Designing a minibinder against 5-carboxymethyl-2-hydroxymuconate Delta-isomerase

Our starting design is a 63-residue minibinder that lays its first and third helices against a helical stretch of the target. That target is 5-carboxymethyl-2-hydroxymuconate Delta-isomerase from Pseudomonadota, possibly just one domain of it. Everything here, structures and outcomes alike, is predicted by computer rather than measured.

The target sequence: MPHFIVEYSGNLHHRLDFQPLFKELHEYVVSTGAFPLGGVRSRAIRCDDFRVADGRSDFAFINLTLKIGHGRDMTLKQQVADQVFEILCRWMEPITNESYCQISFEMTELDPVLKYNKNNIHALFKSN

The starting binder: DPELEERLNRLIRLVKQMPPAEGQEEFEALARRVREALPTDPPEAARLFPELREIFFSIARQQ

Modelled complex:
Amino acid sequence: MPHFIVEYSGNLHHRLDFQPLFKELHEYVVSTGAFPLGGVRSRAIRCDDFRVADGRSDFAFINLTLKIGHGRDMTLKQQVADQVFEILCRWMEPITNESYCQISFEMTELDPVLKYNKNNIHALFKSN
Amino acid sequence: DPELEERLNRLIRLVKQMPPAEGQEEFEALARRVREALPTDPPEAARLFPELREIFFSIARQQ
């Protein structure tokens, strides 16, 4: 059950279209064979109270976190992390070609025991 | 391959915007090899590009 979670500075809000990013991220992780489509979800959180470096108003940030289930192989995790970061950087190029923006990414794992999921969407895609 | 050239140019742009890190000289040397191979030996450029990509991510993880 992967979660893509974007946090971004509010000065980017009207310059970003998240649907192409989320579509590509979902398609990519499904293409690995390790993440069923029905379990993938994404969201973006606008941060209006933020500060970047010395606080110049034209500075921006965007951070992506990918949360995945515990215990996957490290080679797979690195491959996914590398590709997700490349996708993010490419999608952000129109912004970073014109202005200053910090881009960051990290992968995290859900608790190996204390994770719960009730998902009635999954069965719609089990043969995809 | 115009898509491979675009991907190469993107990695080069991204590295230029990063602070110096271990692997930068190796990145630059391999990037030159990929660029030289693009017009004259496209299979060689494609063979080298995954190696260049790995160096790029190593640099990015040091930031």

From the binder's first helix, Arg7 forms a salt bridge with the target's Glu86, Arg10 and Arg13 both pair with Glu93, and Leu14 rests on Cys89. From the third, Phe56, Phe57 and Ala60 gather around the target's Phe85, while Arg53 reaches Gln83 and Glu86, and Arg61 pairs with Asp82. Like charges meet in two places: the binder's Arg10 lies near the target's Arg90, and its Glu54 near the target's Asp82. Each mutant is built on the best design so far, which we call the incumbent, and is judged against it. The changes are always in the binder.

1. We begin with Arg7Asn, on the first helix, where the arginine forms a salt bridge with the target's Glu86. Here's the takeaway: predicted binding deteriorates, and the starting design stays. Asn7 makes no lasting contact with the target. Asparagine is neutral and much shorter than arginine, so it probably has neither the reach nor the attraction to hold that carboxylate.

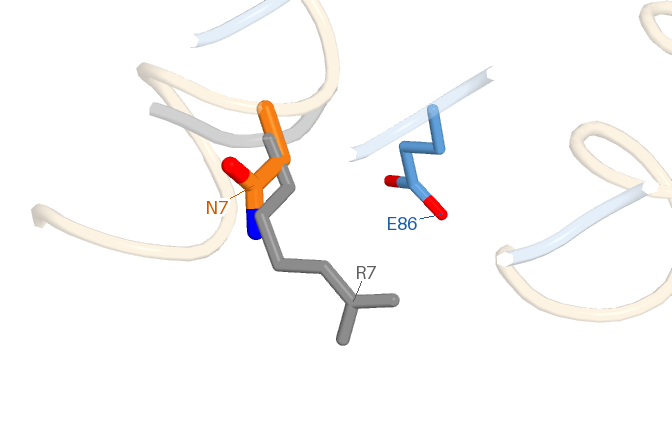
Arg7Asn beside the target's Glu86, with the old side chain in gray, the new one in orange and the target in blue. These views use one predicted model apiece and draw its polar contacts as dashes; the discussion ignores those that don't recur across predictions.

2. Phe57His changes a third-helix ring that lies against the target's Asp82, Phe85 and Glu86. The computed verdict is detrimental, and we set it aside. The mutant cannot be placed on the target with confidence, so we have no new contacts to read. Histidine keeps a flat ring, but a smaller and more polar one, which may be a poorer partner for Phe85.

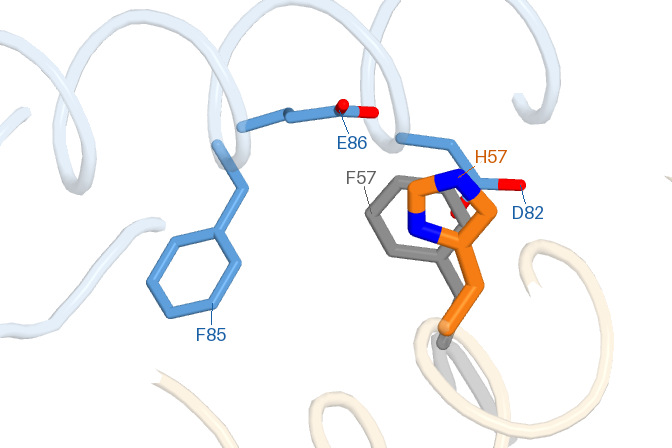
Phe57His with the target's Asp82, Phe85 and Glu86.

3. Glu22Gly + Arg53Lys pairs a loop position that has no regular contact with the target and a third-helix arginine that hydrogen-bonds to the target's Gln83 and pairs with Glu86. After these changes, the binder is expected to bind more loosely, so neither is kept. Its position on the target becomes uncertain. Lysine retains the charge but lacks the broad guanidinium group that can serve two partners at once. Glycine could also loosen the loop, however, and we cannot separate the two effects.

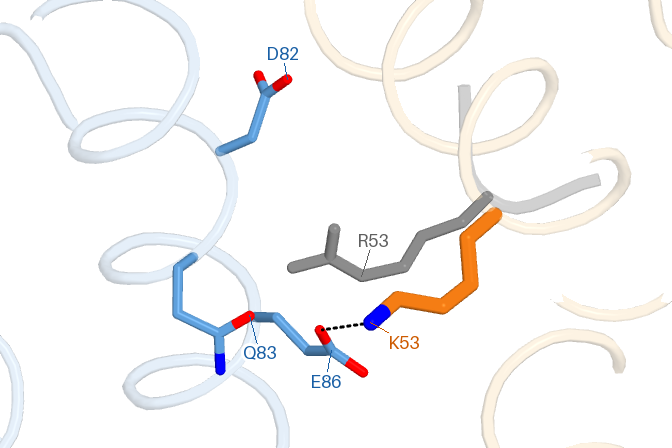
Arg53Lys with the target's Asp82, Gln83 and Glu86.

4. Phe57Arg returns to the ring that touches the target's Asp82, Phe85 and Glu86. With arginine in place, predicted binding falls sharply, and Phe57 stays. No dependable pose emerges. With two acidic residues close by, a positive charge might look attractive, but taken with the histidine result, this suggests that the position needs a broad nonpolar surface more than a charge partner.

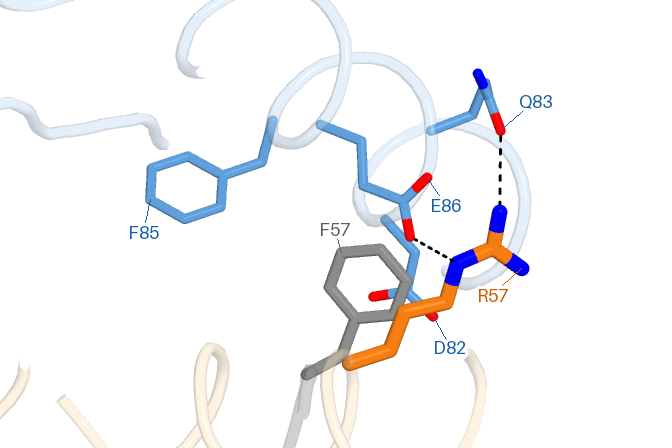
Phe57Arg among the target's Asp82, Gln83, Phe85 and Glu86.

5. Arg10Leu changes a first-helix residue that lies against the target's Arg90 and Glu93, forming a salt bridge with the glutamate while sharing the arginine's charge. The takeaway is that predicted binding improves, and this mutant becomes the incumbent. Leu10 still touches both residues, but the salt bridge and the like-charge encounter are gone. In this setting, relief from repulsion may be worth more than the lost pairing, and leucine can still lean on the nonpolar stems of those long side chains.

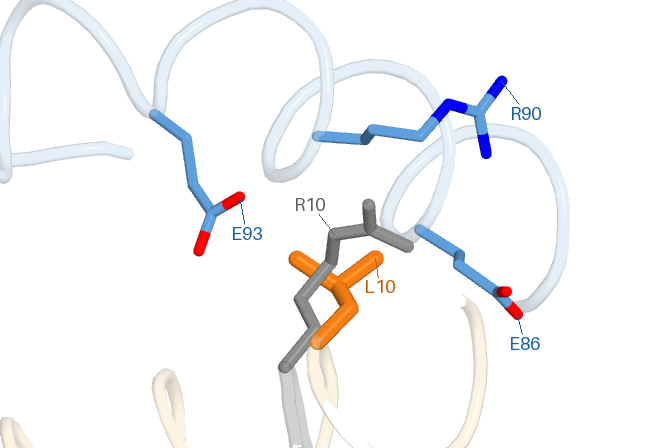
Arg10Leu with the target's Glu86, Arg90 and Glu93.

6. Now carrying Leu10, we try Phe56Arg, replacing a third-helix ring that rests on the target's Phe85. The computed verdict is strongly detrimental, and the incumbent stands. The prediction no longer settles on a reliable arrangement. Two phenylalanines can shield each other from water, and putting a charged group there probably gives up that benefit.

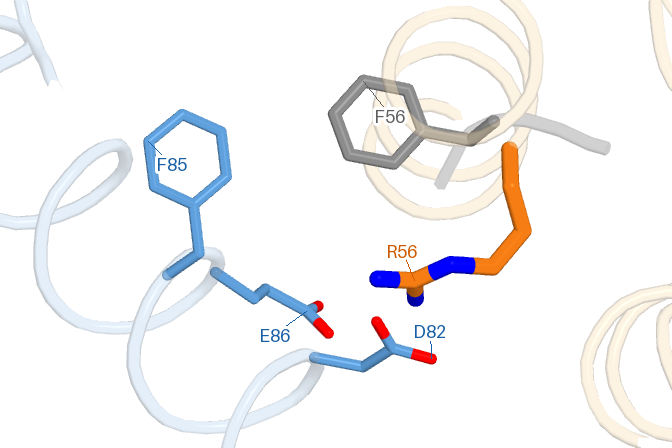
Phe56Arg with the target's Asp82, Phe85 and Glu86.

7. Leu10Trp puts a double ring where the leucine touches the target's Arg90 and Glu93. After this change, the binder is predicted to bind far more loosely, so we keep the leucine. Trp10 itself is well connected, lying against Glu86, Cys89 and Arg90 and hydrogen-bonding to Glu93. But the binder shifts, Arg7 loses its salt bridge to Glu86, Leu14 leaves Cys89, and Phe56 leaves Phe85. The bulky ring seems to win its own contacts by displacing those of other residues.

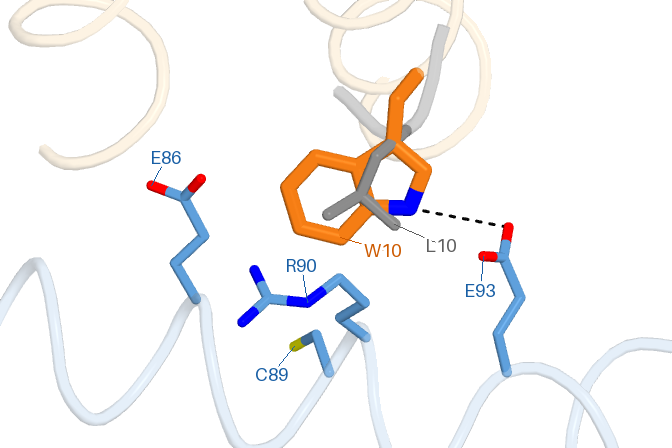
Leu10Trp with the target's Glu86, Cys89, Arg90 and Glu93.

8. Leu10Phe + Phe57Val alters both contact helices, at the leucine against the target's Arg90 and Glu93 and at the ring against Asp82, Phe85 and Glu86. With the pair in place, modelled binding falls, and neither change goes forward. Phe10 adds Cys89 to the leucine's contacts, while Val57 reaches only Asp82. The salt bridges from Arg7 to Glu86 and from Arg61 to Asp82 disappear, as does Phe56's contact with Phe85. Extra bulk on one helix, lost bulk on the other, or both could be responsible.

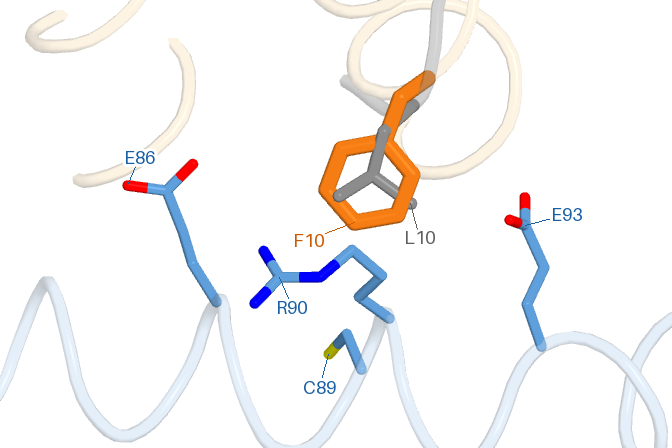
Leu10Phe with the target's Glu86, Cys89, Arg90 and Glu93.

9. Phe56His offers a different ring at the position that rests on the target's Phe85. Here's the takeaway: predicted binding deteriorates badly, and Phe56 remains. We get no trustworthy pose to inspect. Since histidine and arginine both fare poorly here, the likely requirement is a sizeable hydrophobic face, and being aromatic is not enough.

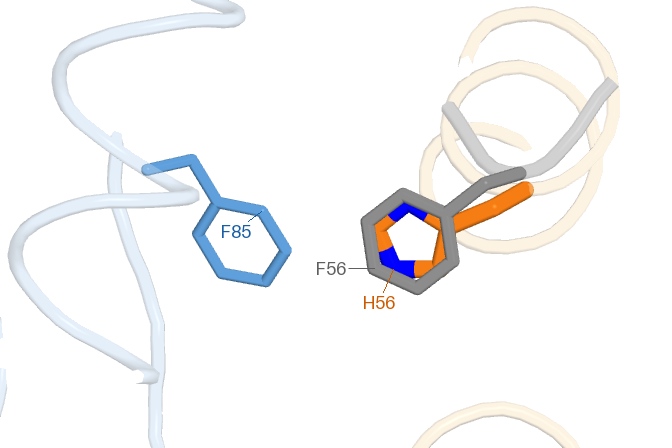
Phe56His next to the target's Phe85.

10. Arg61Ile sits near the end of the third helix, where the arginine forms a salt bridge with the target's Asp82. The computed verdict is strongly detrimental, so the arginine is retained. Where this mutant would sit is unclear. Isoleucine cannot pair with aspartate, and the binder's Glu54, already near Asp82, may become more of a liability without a positive charge to offset it.

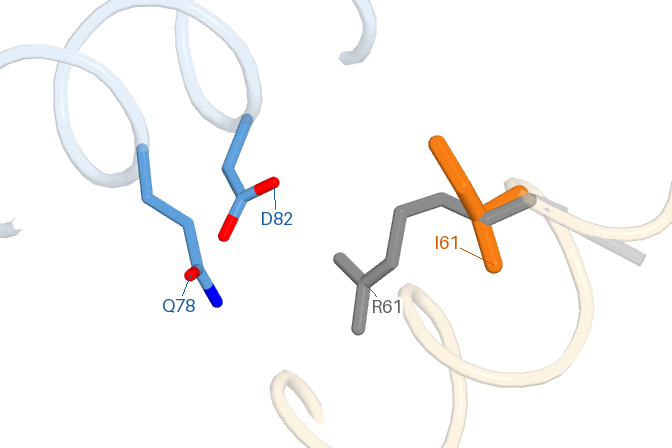
Arg61Ile, laid onto the earlier design's pose, with the target's Gln78 and Asp82.

11. Leu14Tyr changes the first-helix residue that rests on the target's Cys89. After this change, the binder is expected to bind much more loosely, and we keep Leu14. Tyr14 still touches Cys89 and even adds a hydrogen bond to its backbone. These contacts don't explain the drop, but they do remind us that an extra hydrogen bond need not mean a better design.

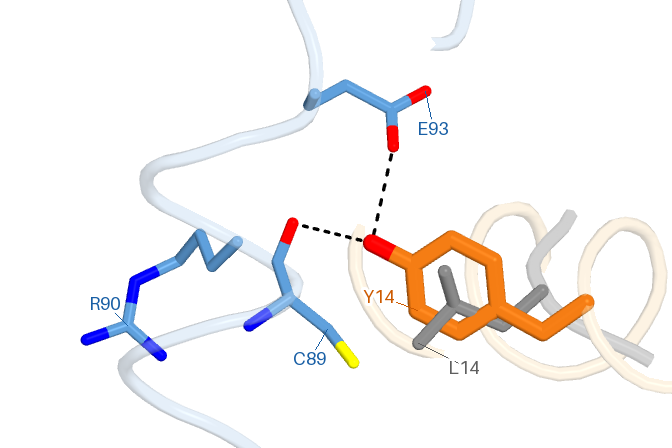
Leu14Tyr with the target's Cys89, Arg90 and Glu93.

12. Leu10Lys puts a positive charge back where the leucine lies against the target's Arg90 and Glu93. With lysine in place, predicted binding falls steeply, and the incumbent is unchanged. The binder finds no convincing placement. Lysine may bring back the repulsion from Arg90 without matching either leucine's nonpolar packing or arginine's ability to pair with Glu93.

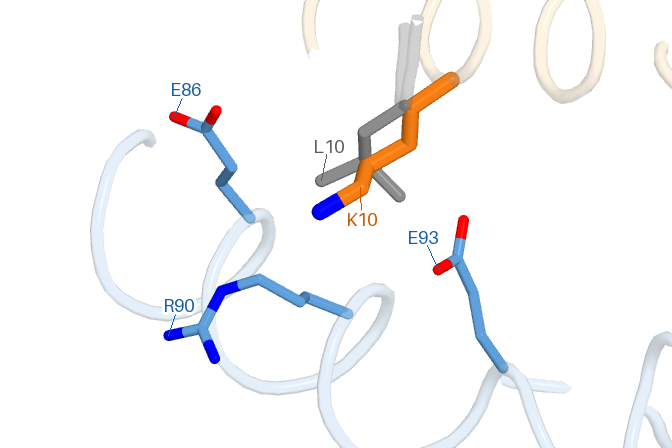
Leu10Lys with the target's Glu86, Arg90 and Glu93.

13. Leu14Arg + Phe56Met changes the first helix's contact with the target's Cys89 and a third-helix contact with Phe85. The takeaway is that predicted binding deteriorates severely, and both changes are dropped. The pose is too uncertain to interpret. Arginine brings charge to a nonpolar contact not far from the target's Arg90, and methionine swaps a rigid ring for a flexible chain. Either could hurt, and this mutant cannot tell us which.

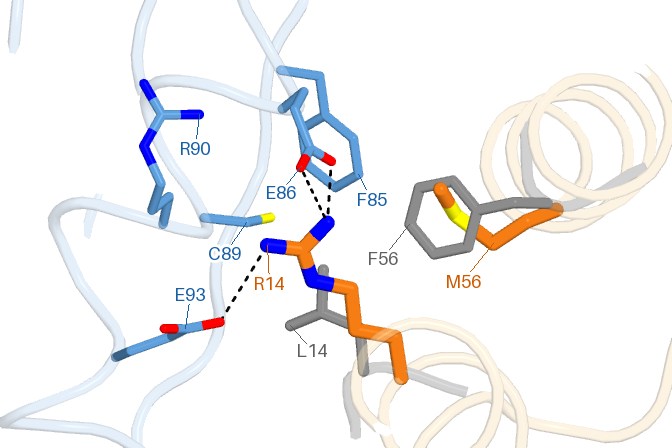
Leu14Arg + Phe56Met with the target's Phe85, Glu86, Cys89, Arg90 and Glu93.

14. Leu11Phe changes a first-helix residue that has no regular contact with the target. The computed verdict is beneficial, and our new incumbent carries both Leu10 and Phe11. The phenylalanine reaches the target's Glu86, with no loss of contacts evident elsewhere. Its ring probably covers the nonpolar part of that side chain, filling space that leucine leaves open.

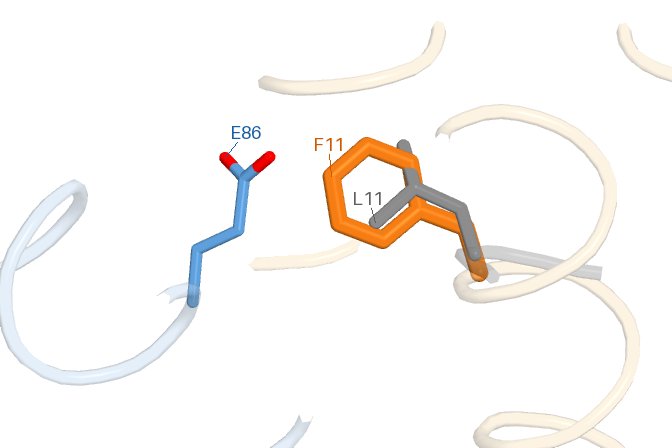
Leu11Phe beside the target's Glu86.

15. We try Leu14Tyr again, now with Phe11 present, and once more the leucine starts out against the target's Cys89. After this change, the binder is predicted to bind more loosely, so the incumbent holds. This time Tyr14 lies against Phe85, Leu10 picks up Cys89, and Phe56 loses its contact with Phe85. The tyrosine may be competing with Phe56, although that would not account for its earlier result.

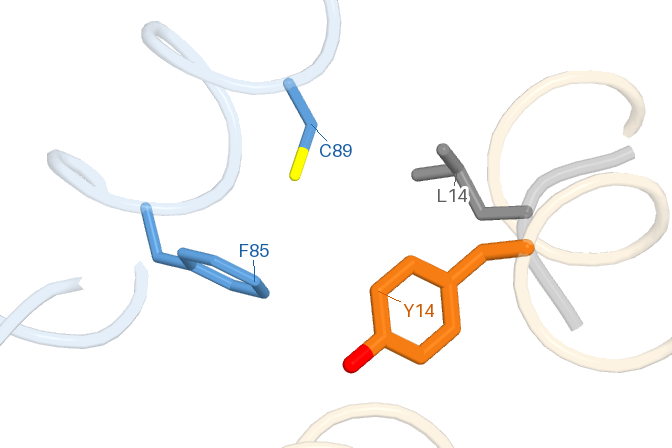
Leu14Tyr with the target's Phe85 and Cys89.

16. Leu10Arg + Leu14Trp changes two leucines a helical turn apart, the first against the target's Arg90 and Glu93 and the second against Cys89. With the pair in place, predicted binding rises, and this mutant becomes the incumbent. Trp14 spreads across Glu86, Cys89, Arg90 and Glu93 and hydrogen-bonds to Glu93. Arg10 keeps the leucine's contacts and restores the salt bridge to Glu93, now without the close like-charge encounter with Arg90. Phe57 also picks up Glu86, a contact it has in the starting design. Perhaps the tryptophan fits this surface in a way that lets arginine sit more comfortably, but neither change is tested alone on this incumbent, so the credit belongs to the pair.

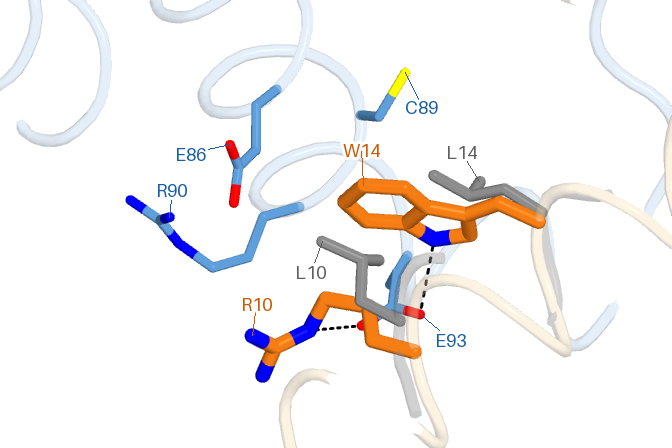
Leu10Arg + Leu14Trp with the target's Glu86, Cys89, Arg90 and Glu93.

That last mutant is our best overall, with a confidently modelled interface and predicted binding far better than at the start. Because position 10 has returned to arginine, the net difference is just Leu11Phe + Leu14Trp.

The final binder: DPELEERLNRFIRWVKQMPPAEGQEEFEALARRVREALPTDPPEAARLFPELREIFFSIARQQ

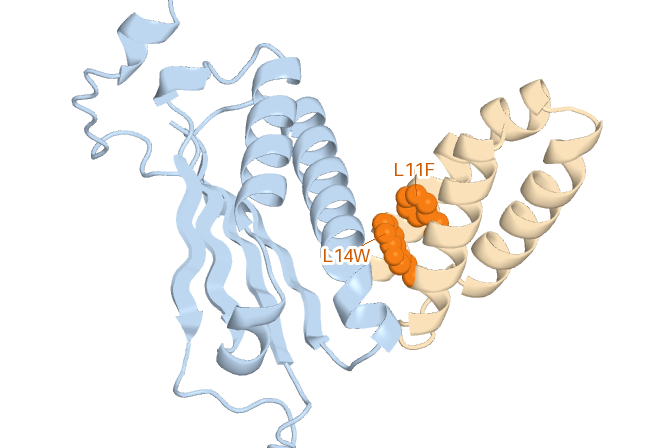
The whole final complex, with the target in pale blue, the binder in pale orange and the side chains that differ from the start as orange spheres.

So what does this target want? The predictions favor an aromatic center bordered by arginines. On the binder's third helix, that means Phe56 and Phe57 against the target's Phe85, with Ala60 alongside. On the first, it means Phe11 against Glu86 and, together with Arg10, Trp14 across the surface around Cys89. Around these rings, Arg7 and Arg53 pair with the target's Glu86, Arg61 with Asp82, and Arg10 and Arg13 with Glu93, although Arg13 is never varied. Position 10 seems to depend on its neighbors, with leucine favored in the starting context and arginine doing well beside Phe11 and Trp14.

The predictions argue against histidine or arginine at binder positions 56 and 57, giving up the salt bridges at 7 and 61, lysine or tryptophan at 10, and tyrosine at 14. The binder's Glu54 still lies near the target's Asp82, and whether changing it would help is untested. Above all, the predictions favor added bulk where it extends the interface while leaving the existing contacts in place.